# Fitting a nanobody to an acidic, helical surface

A surface crowded with carboxylates poses a chemical problem: a binder must cover its nonpolar patches without stranding charges away from water. This largely helical site belonged to an actinomycete MmcQ/YjbR family DNA-binding protein. Everything said here about structures and binding was computed, not measured.

Target: MRFRVGRLVYAAFYQDDTIMGFGFPREERAALVASEPEKFLMPRPSDMRYRWVCVRLDALDVEELRELLVDAWRMCVPKKVAAAYEG

Starting nanobody: QVQLQESGGGLVQAGGSLRLSCAASERRFSRHAMGWFRQGPGKEREFAAAITAFVGNTYYADSVKGRFTISRDNDKNTVYLQMNSLKPDDTAVYYCAALTPSLDDDGDLFGLVRYWGQGTQVTVSS

Predicted structure:
Amino acid sequence: MRFRVGRLVYAAFYQDDTIMGFGFPREERAALVASEPEKFLMPRPSDMRYRWVCVRLDALDVEELRELLVDAWRMCVPKKVAAAYEG
Amino acid sequence: QVQLQESGGGLVQAGGSLRLSCAASERRFSRHAMGWFRQGPGKEREFAAAITAFVGNTYYADSVKGRFTISRDNDKNTVYLQMNSLKPDDTAVYYCAALTPSLDDDGDLFGLVRYWGQGTQVTVSS
């Protein structure tokens, strides 16, 4: 399953919905993973070229899942649209 | 939810210095890029400075570049703005902001803000 804005994928689910990939800056992702290695994962090799990082869904509550998805979505939309949508 | 509390504002003579602090209440602060915005009398709120979450890349408005320095201490969940060589035109309410992790520059960092602080007044006298 993939979450999209137009042709841009901002989140996807892997391994029978146990791992979620989401949009995240390439230069920041290694440090994110290092900060919580039981929770965040580097992408699979074929995805390393994208602005992408992964998380174990069982390590998230609903609030944090929502924040990650919103941040990933905001990377894909014009800022005017994002500001209006979040209210 | 991130709650942001600014401190360090006040009255200072032109040419002086101030350091603003912004404490975040939320442990997820370390994932957010952080920024400072300001609103002068009769003006719209404008970007001043930003810093990325982990790498620590910094960005400045032209009007403050070379005079202001943004920094962060993730162990203390705190962001700082060191303001040197202050001018009367720097008089403003200064707002701390938590931004999205990506600071892709399309000319409007205002749209990246997720959470705003309450603001602290800085007044620079002639």

Residues are numbered sequentially along each chain, without an antibody numbering scheme. Each round made swaps in the parent, the best nanobody so far, and was compared with it.

## Around the target's Leu32

Round 1 put tyrosine in place of Phe54 (CDR2), serine in place of Thr100 and glycine in place of Leu112 (both CDR3). Predicted binding was weaker. The original side chains had rested on the target's Glu28, Ala31 and Leu32, its Arg74, and its Lys79, respectively. No reliable pose emerged to show which change mattered.

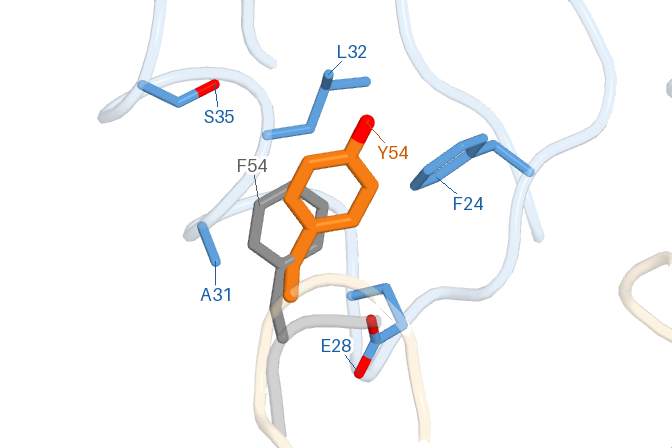
Tyrosine in place of Phe54 near target Glu28, Ala31 and Leu32, with old side chains gray, new ones orange and target residues blue. The close-ups each come from a single predicted structure, whose polar contacts are dashed; the description keeps to bonds found in a majority of the models.

With lysine in place of Arg31 (CDR1), arginine in place of Ala53 and histidine in place of Phe54, round 2 ranked far worse. Arg31 had formed salt bridges with target Glu36 and Glu64. The variant's placement was uncertain, though histidine may have suited the nonpolar patch less than phenylalanine.

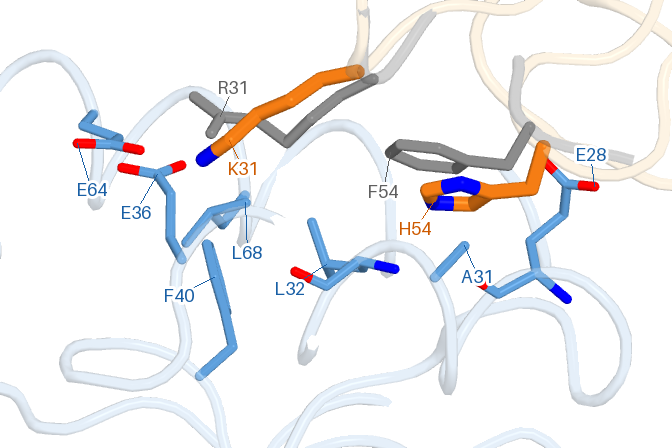
Lysine at 31 and histidine at 54, overlaid on the parent's pose near target Glu28, Leu32 and Glu36.

Round 3 paired lysine in place of Arg31 with valine in place of Gly111, and predicted affinity fell steeply. Gly111 had made a backbone hydrogen bond to target Arg74. Without a dependable pose, the cause remained open.

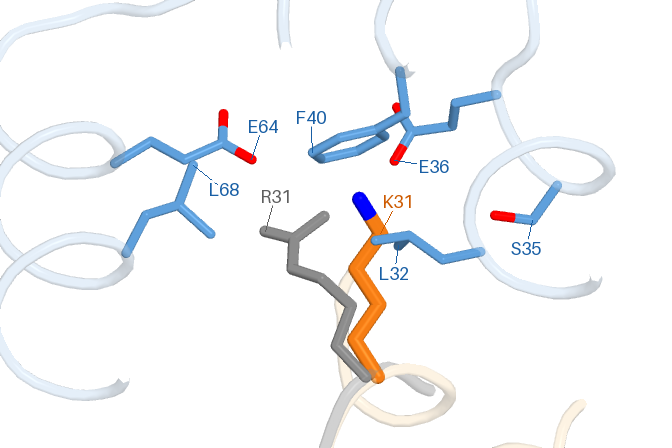
Lysine at 31, overlaid on the parent's pose near target Glu36 and Glu64.

## CDR3 and the target's Arg74–Met75 patch

Valine in place of both Arg31 and Pro101, with glycine in place of Ser102, made predicted binding much weaker in round 4. Pro101 had lain against target Phe24, Pro25 and Asp71, and Ser102 against Met75. These swaps may have loosened the loop, but the variant could not be placed reliably.

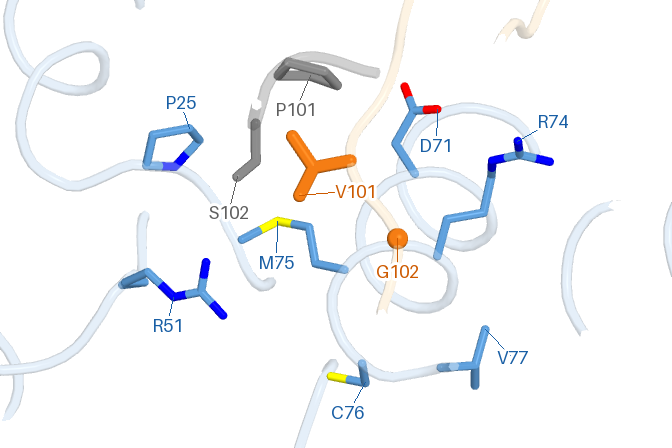
Valine at 101 and glycine at 102, overlaid on the parent's pose near target Pro25, Asp71 and Met75.

Round 5 introduced lysine in place of His32, tyrosine in place of Thr100 and threonine in place of Gly111. It ranked better and became the parent. Where histidine had only grazed target Glu67, lysine formed a salt bridge. Tyr100 kept the packing on target Arg74, while position 111 lost its hydrogen bond. The pose shifted, bringing binder Pro101 and Leu103 onto target Met75, so no single swap could take the credit.

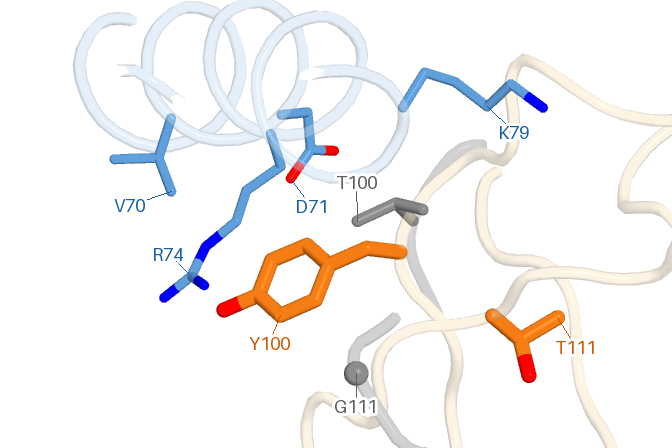
Tyrosine at 100 and threonine at 111 near target Asp71 and Arg74.

Round 6 tried threonine in place of Arg31, leucine in place of Phe54 and histidine in place of Ser102, and predicted affinity dropped sharply. Thr31 gave up arginine's salt bridges to target Glu36, Glu64 and Glu67 with nothing lasting in return, a plausible cost in this pose. Leu54 still covered target Ala31 and Leu32, and His102 found no stable partner.

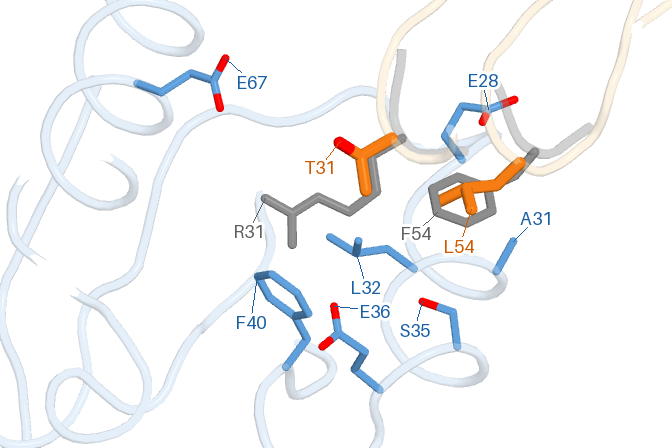
Leucine at 54 and threonine at 31 near target Ala31, Leu32 and Glu36.

Lysine in place of Val55 and methionine in place of Leu112 were predicted to be very harmful in round 7. Val55 had packed and hydrogen-bonded against target Glu28, while Leu112 had only brushed Arg74. No trustworthy pose explained the loss.

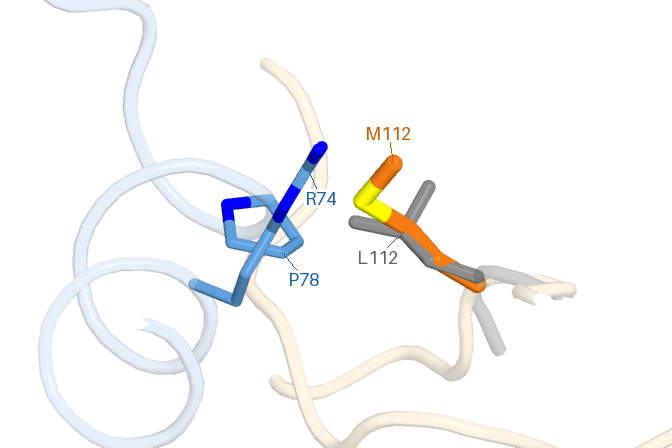
Methionine at 112, overlaid on the parent's pose near target Arg74 and Pro78.

## The glutamate-rich helix and binder position 103

In round 8, phenylalanine in place of Arg27, lysine in place of Arg28 and glutamine in place of Leu103 weakened predicted binding. Both CDR1 positions lost their salt bridges to target Glu63, and position 28 also lost Glu67. Gln103 stayed against target Arg51 but left Met75. New contacts elsewhere apparently did not compensate.

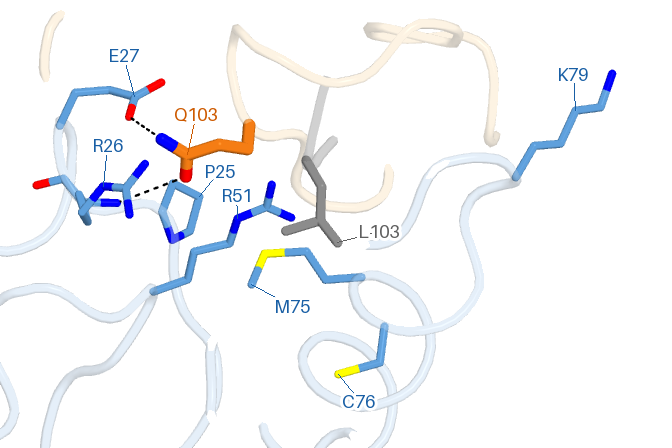
Glutamine at 103 near target Arg51 and Met75.

Round 9 combined threonine in place of Arg31, isoleucine in place of Leu103 and glutamate in place of Thr111. It ranked far worse and had no settled pose. Removing salt bridges while adding negative charge may have suited this acidic site poorly.

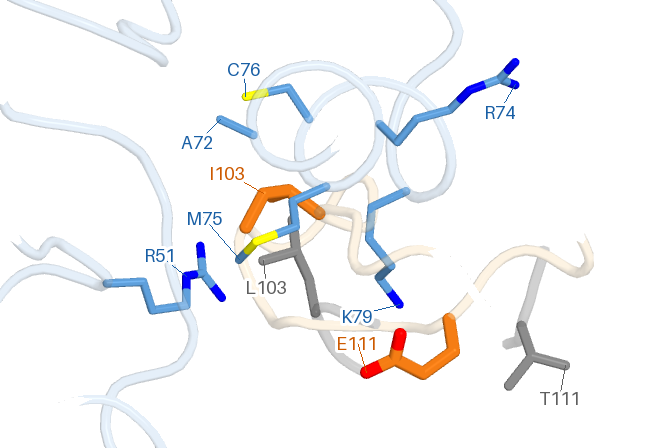
Isoleucine at 103 and glutamate at 111, overlaid on the parent's pose near target Arg74, Met75 and Lys79.

Predicted affinity fell heavily in round 10, with serine in place of Leu103 and glycine in place of Arg114. Ser103 kept target Met75 and hydrogen-bonded to the Val77 backbone, but left Arg51. Gly114 could not bridge to target Asp71, and binder Arg31 and Lys32 both let go of Glu67, suggesting that lost charge pairing contributed.

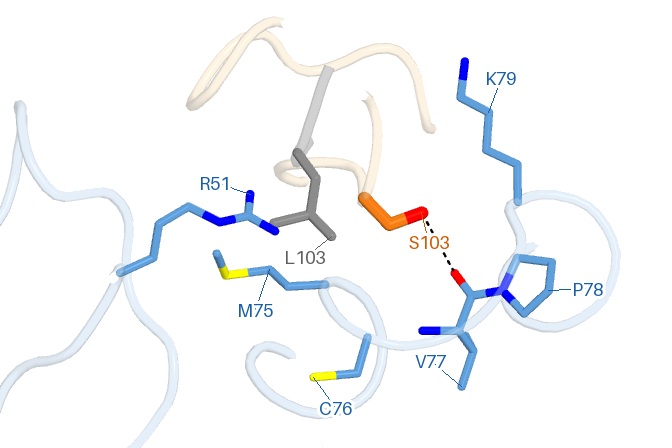
Serine at 103 near target Arg51, Met75 and Val77.

## CDR2 at the target's Glu28, and the flanking loops

Round 11 used tyrosine in place of Phe54, arginine in place of Val55 and alanine in place of Phe110, a set expected to reduce affinity. Tyr54 added packing on target Phe24, and Arg55 on Glu27, though without a salt bridge. Binder Arg31 lost target Glu67. Position 110 held no lasting target contact either way, and the contacts did not clearly explain the decline.

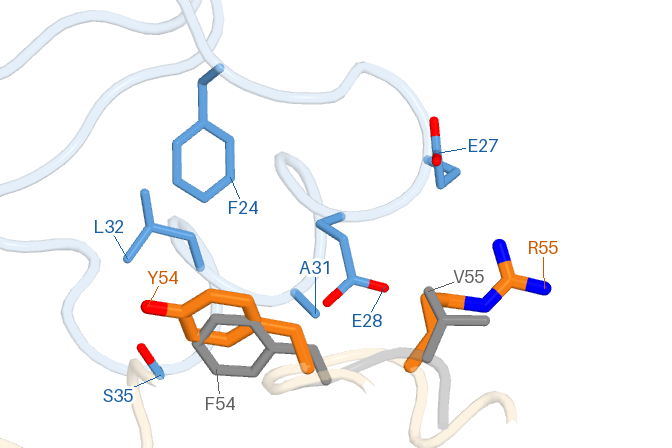
Tyrosine at 54 and arginine at 55 near target Phe24, Glu27 and Glu28.

Tyrosine in place of Arg28, leucine in place of Arg31 and glutamate in place of Arg114 left round 12 ranking far worse. Each arginine had paired with target carboxylates. The pose was unresolved, but removing those charges and reversing one probably spoiled the electrostatic match.

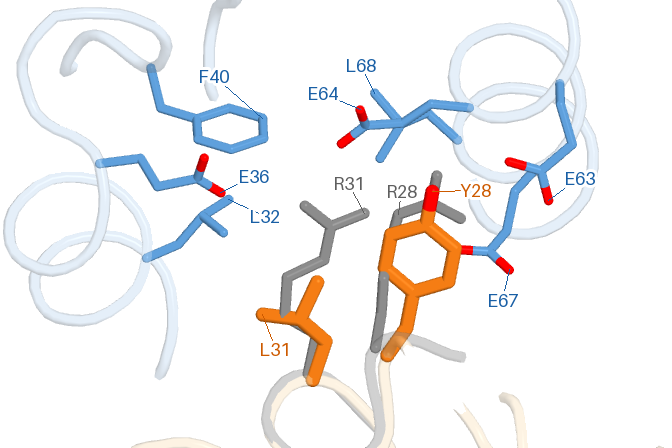
Leucine at 31 and tyrosine at 28, overlaid on the parent's pose near target Glu36, Glu63 and Glu67.

For round 13, with arginine in place of Lys32 and leucine in place of Val55, predicted binding was weaker. Arg32 bridged to target Asp71 as well as Glu67, and Leu55 reached Glu27 while keeping Glu28. These added contacts did not account for the result.

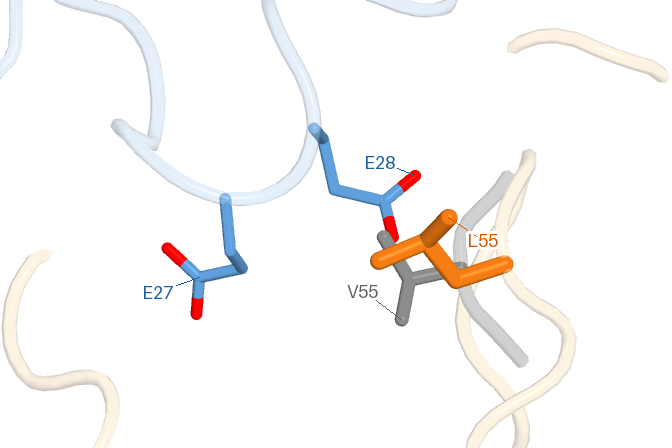
Leucine at 55 beside target Glu27 and Glu28.

Round 14 placed valine in place of Pro101, lysine in place of Leu103 and proline in place of Leu112, and ranked worse. The pose moved, and none of the new residues held onto the target. Losing the packing on its Pro25, Arg51, Asp71 and Met75 likely outweighed new salt bridges elsewhere.

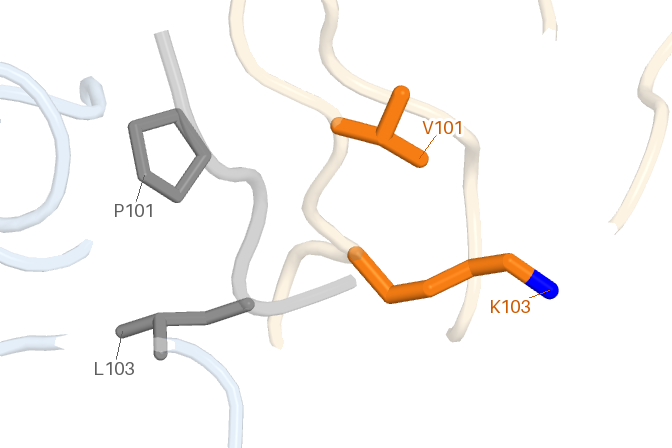
Lysine at 103 and valine at 101, with the parent overlaid on the new pose and no target residue close enough to draw.

In round 15, proline in place of Ala53, leucine in place of Phe54 and histidine in place of Ser102 raised predicted affinity and were carried forward. Pro53 packed on target Glu28, which alanine had scarcely reached, and may have stiffened CDR2. Leu54 retained its backbone hydrogen bond and nonpolar contacts, His102 grazed target Glu27, and binder Asp105 paired with target Arg51. Round 6 had shared the leucine and histidine, so adding Pro53, keeping Arg31, or both made the difference.

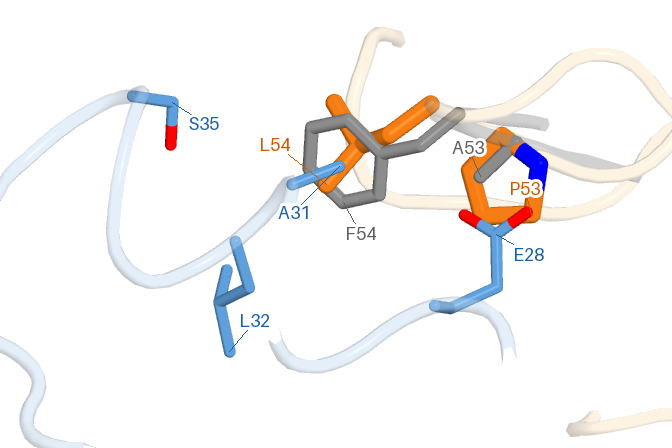
Leucine at 54 and proline at 53 near target Glu28, Ala31 and Leu32.

Round 16 put leucine in place of Phe29 and threonine in place of Arg31. Predicted binding was stronger, and both were kept. In a shifted pose, Thr31 packed on target Leu32 and Leu68, giving up arginine's salt bridges but also its closeness to the like-charged Lys39. Binder Lys32 gained a bridge to target Asp71. Position 29 had no lasting target contact before or after, but may have reshaped CDR1. Given rounds 6 and 9, threonine's value seemed to depend on its surroundings.

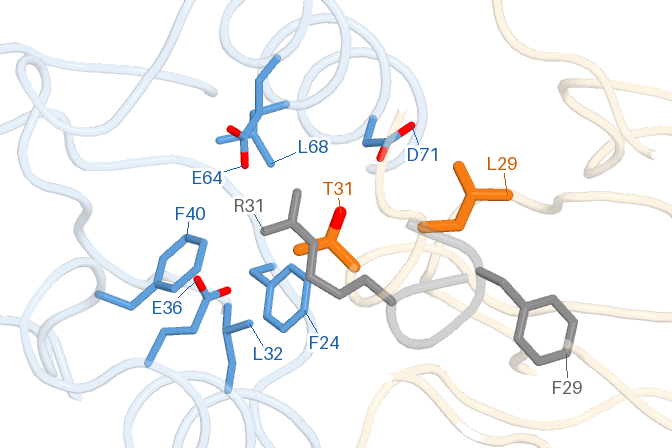
Threonine at 31 and leucine at 29, shown with target Leu32, Glu36 and Leu68.

## What the site asks of a binder

The best design combined the swaps of rounds 5, 15 and 16. It ranked far better than the start, with a confidently predicted interface.

Final nanobody: QVQLQESGGGLVQAGGSLRLSCAASERRLSTKAMGWFRQGPGKEREFAAAITPLVGNTYYADSVKGRFTISRDNDKNTVYLQMNSLKPDDTAVYYCAALYPHLDDDGDLFTLVRYWGQGTQVTVSS

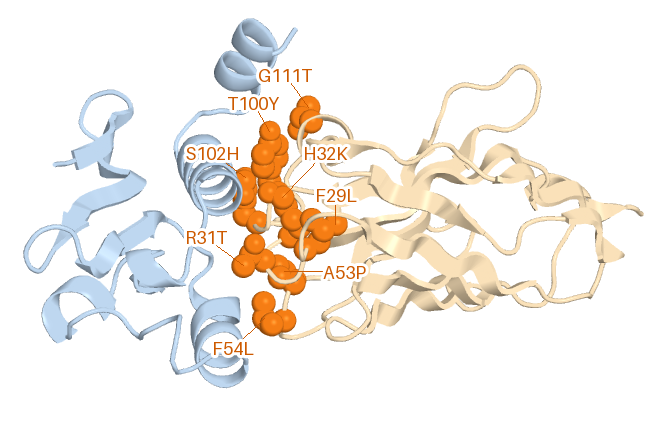
The final complex, with the target pale blue, the binder pale orange and changed side chains as orange spheres.

The predictions favored positive charges facing the acidic stretch: binder Arg27 at target Asp61 and Glu63, Lys32 at Glu67 and Asp71, and Arg114 at Glu67. They favored a compact CDR2, with Thr52, Pro53, Leu54 and Val55 gripping target Glu28, while Leu54 and Thr31 covered target Leu32. In CDR3, the rings of Tyr100, Pro101 and His102 lay across the patch formed by target Phe24, Pro25, Asp71, Arg74 and Met75. Binder Thr111 and Tyr115 hydrogen-bonded to target Arg74 and Glu67, respectively.

The predictions disfavored variants that removed the binder's charge at 114, replaced Pro101 or Leu103, or lengthened Val55. Since swaps always came in groups, these are tendencies, and extra contacts alone did not ensure stronger predicted binding.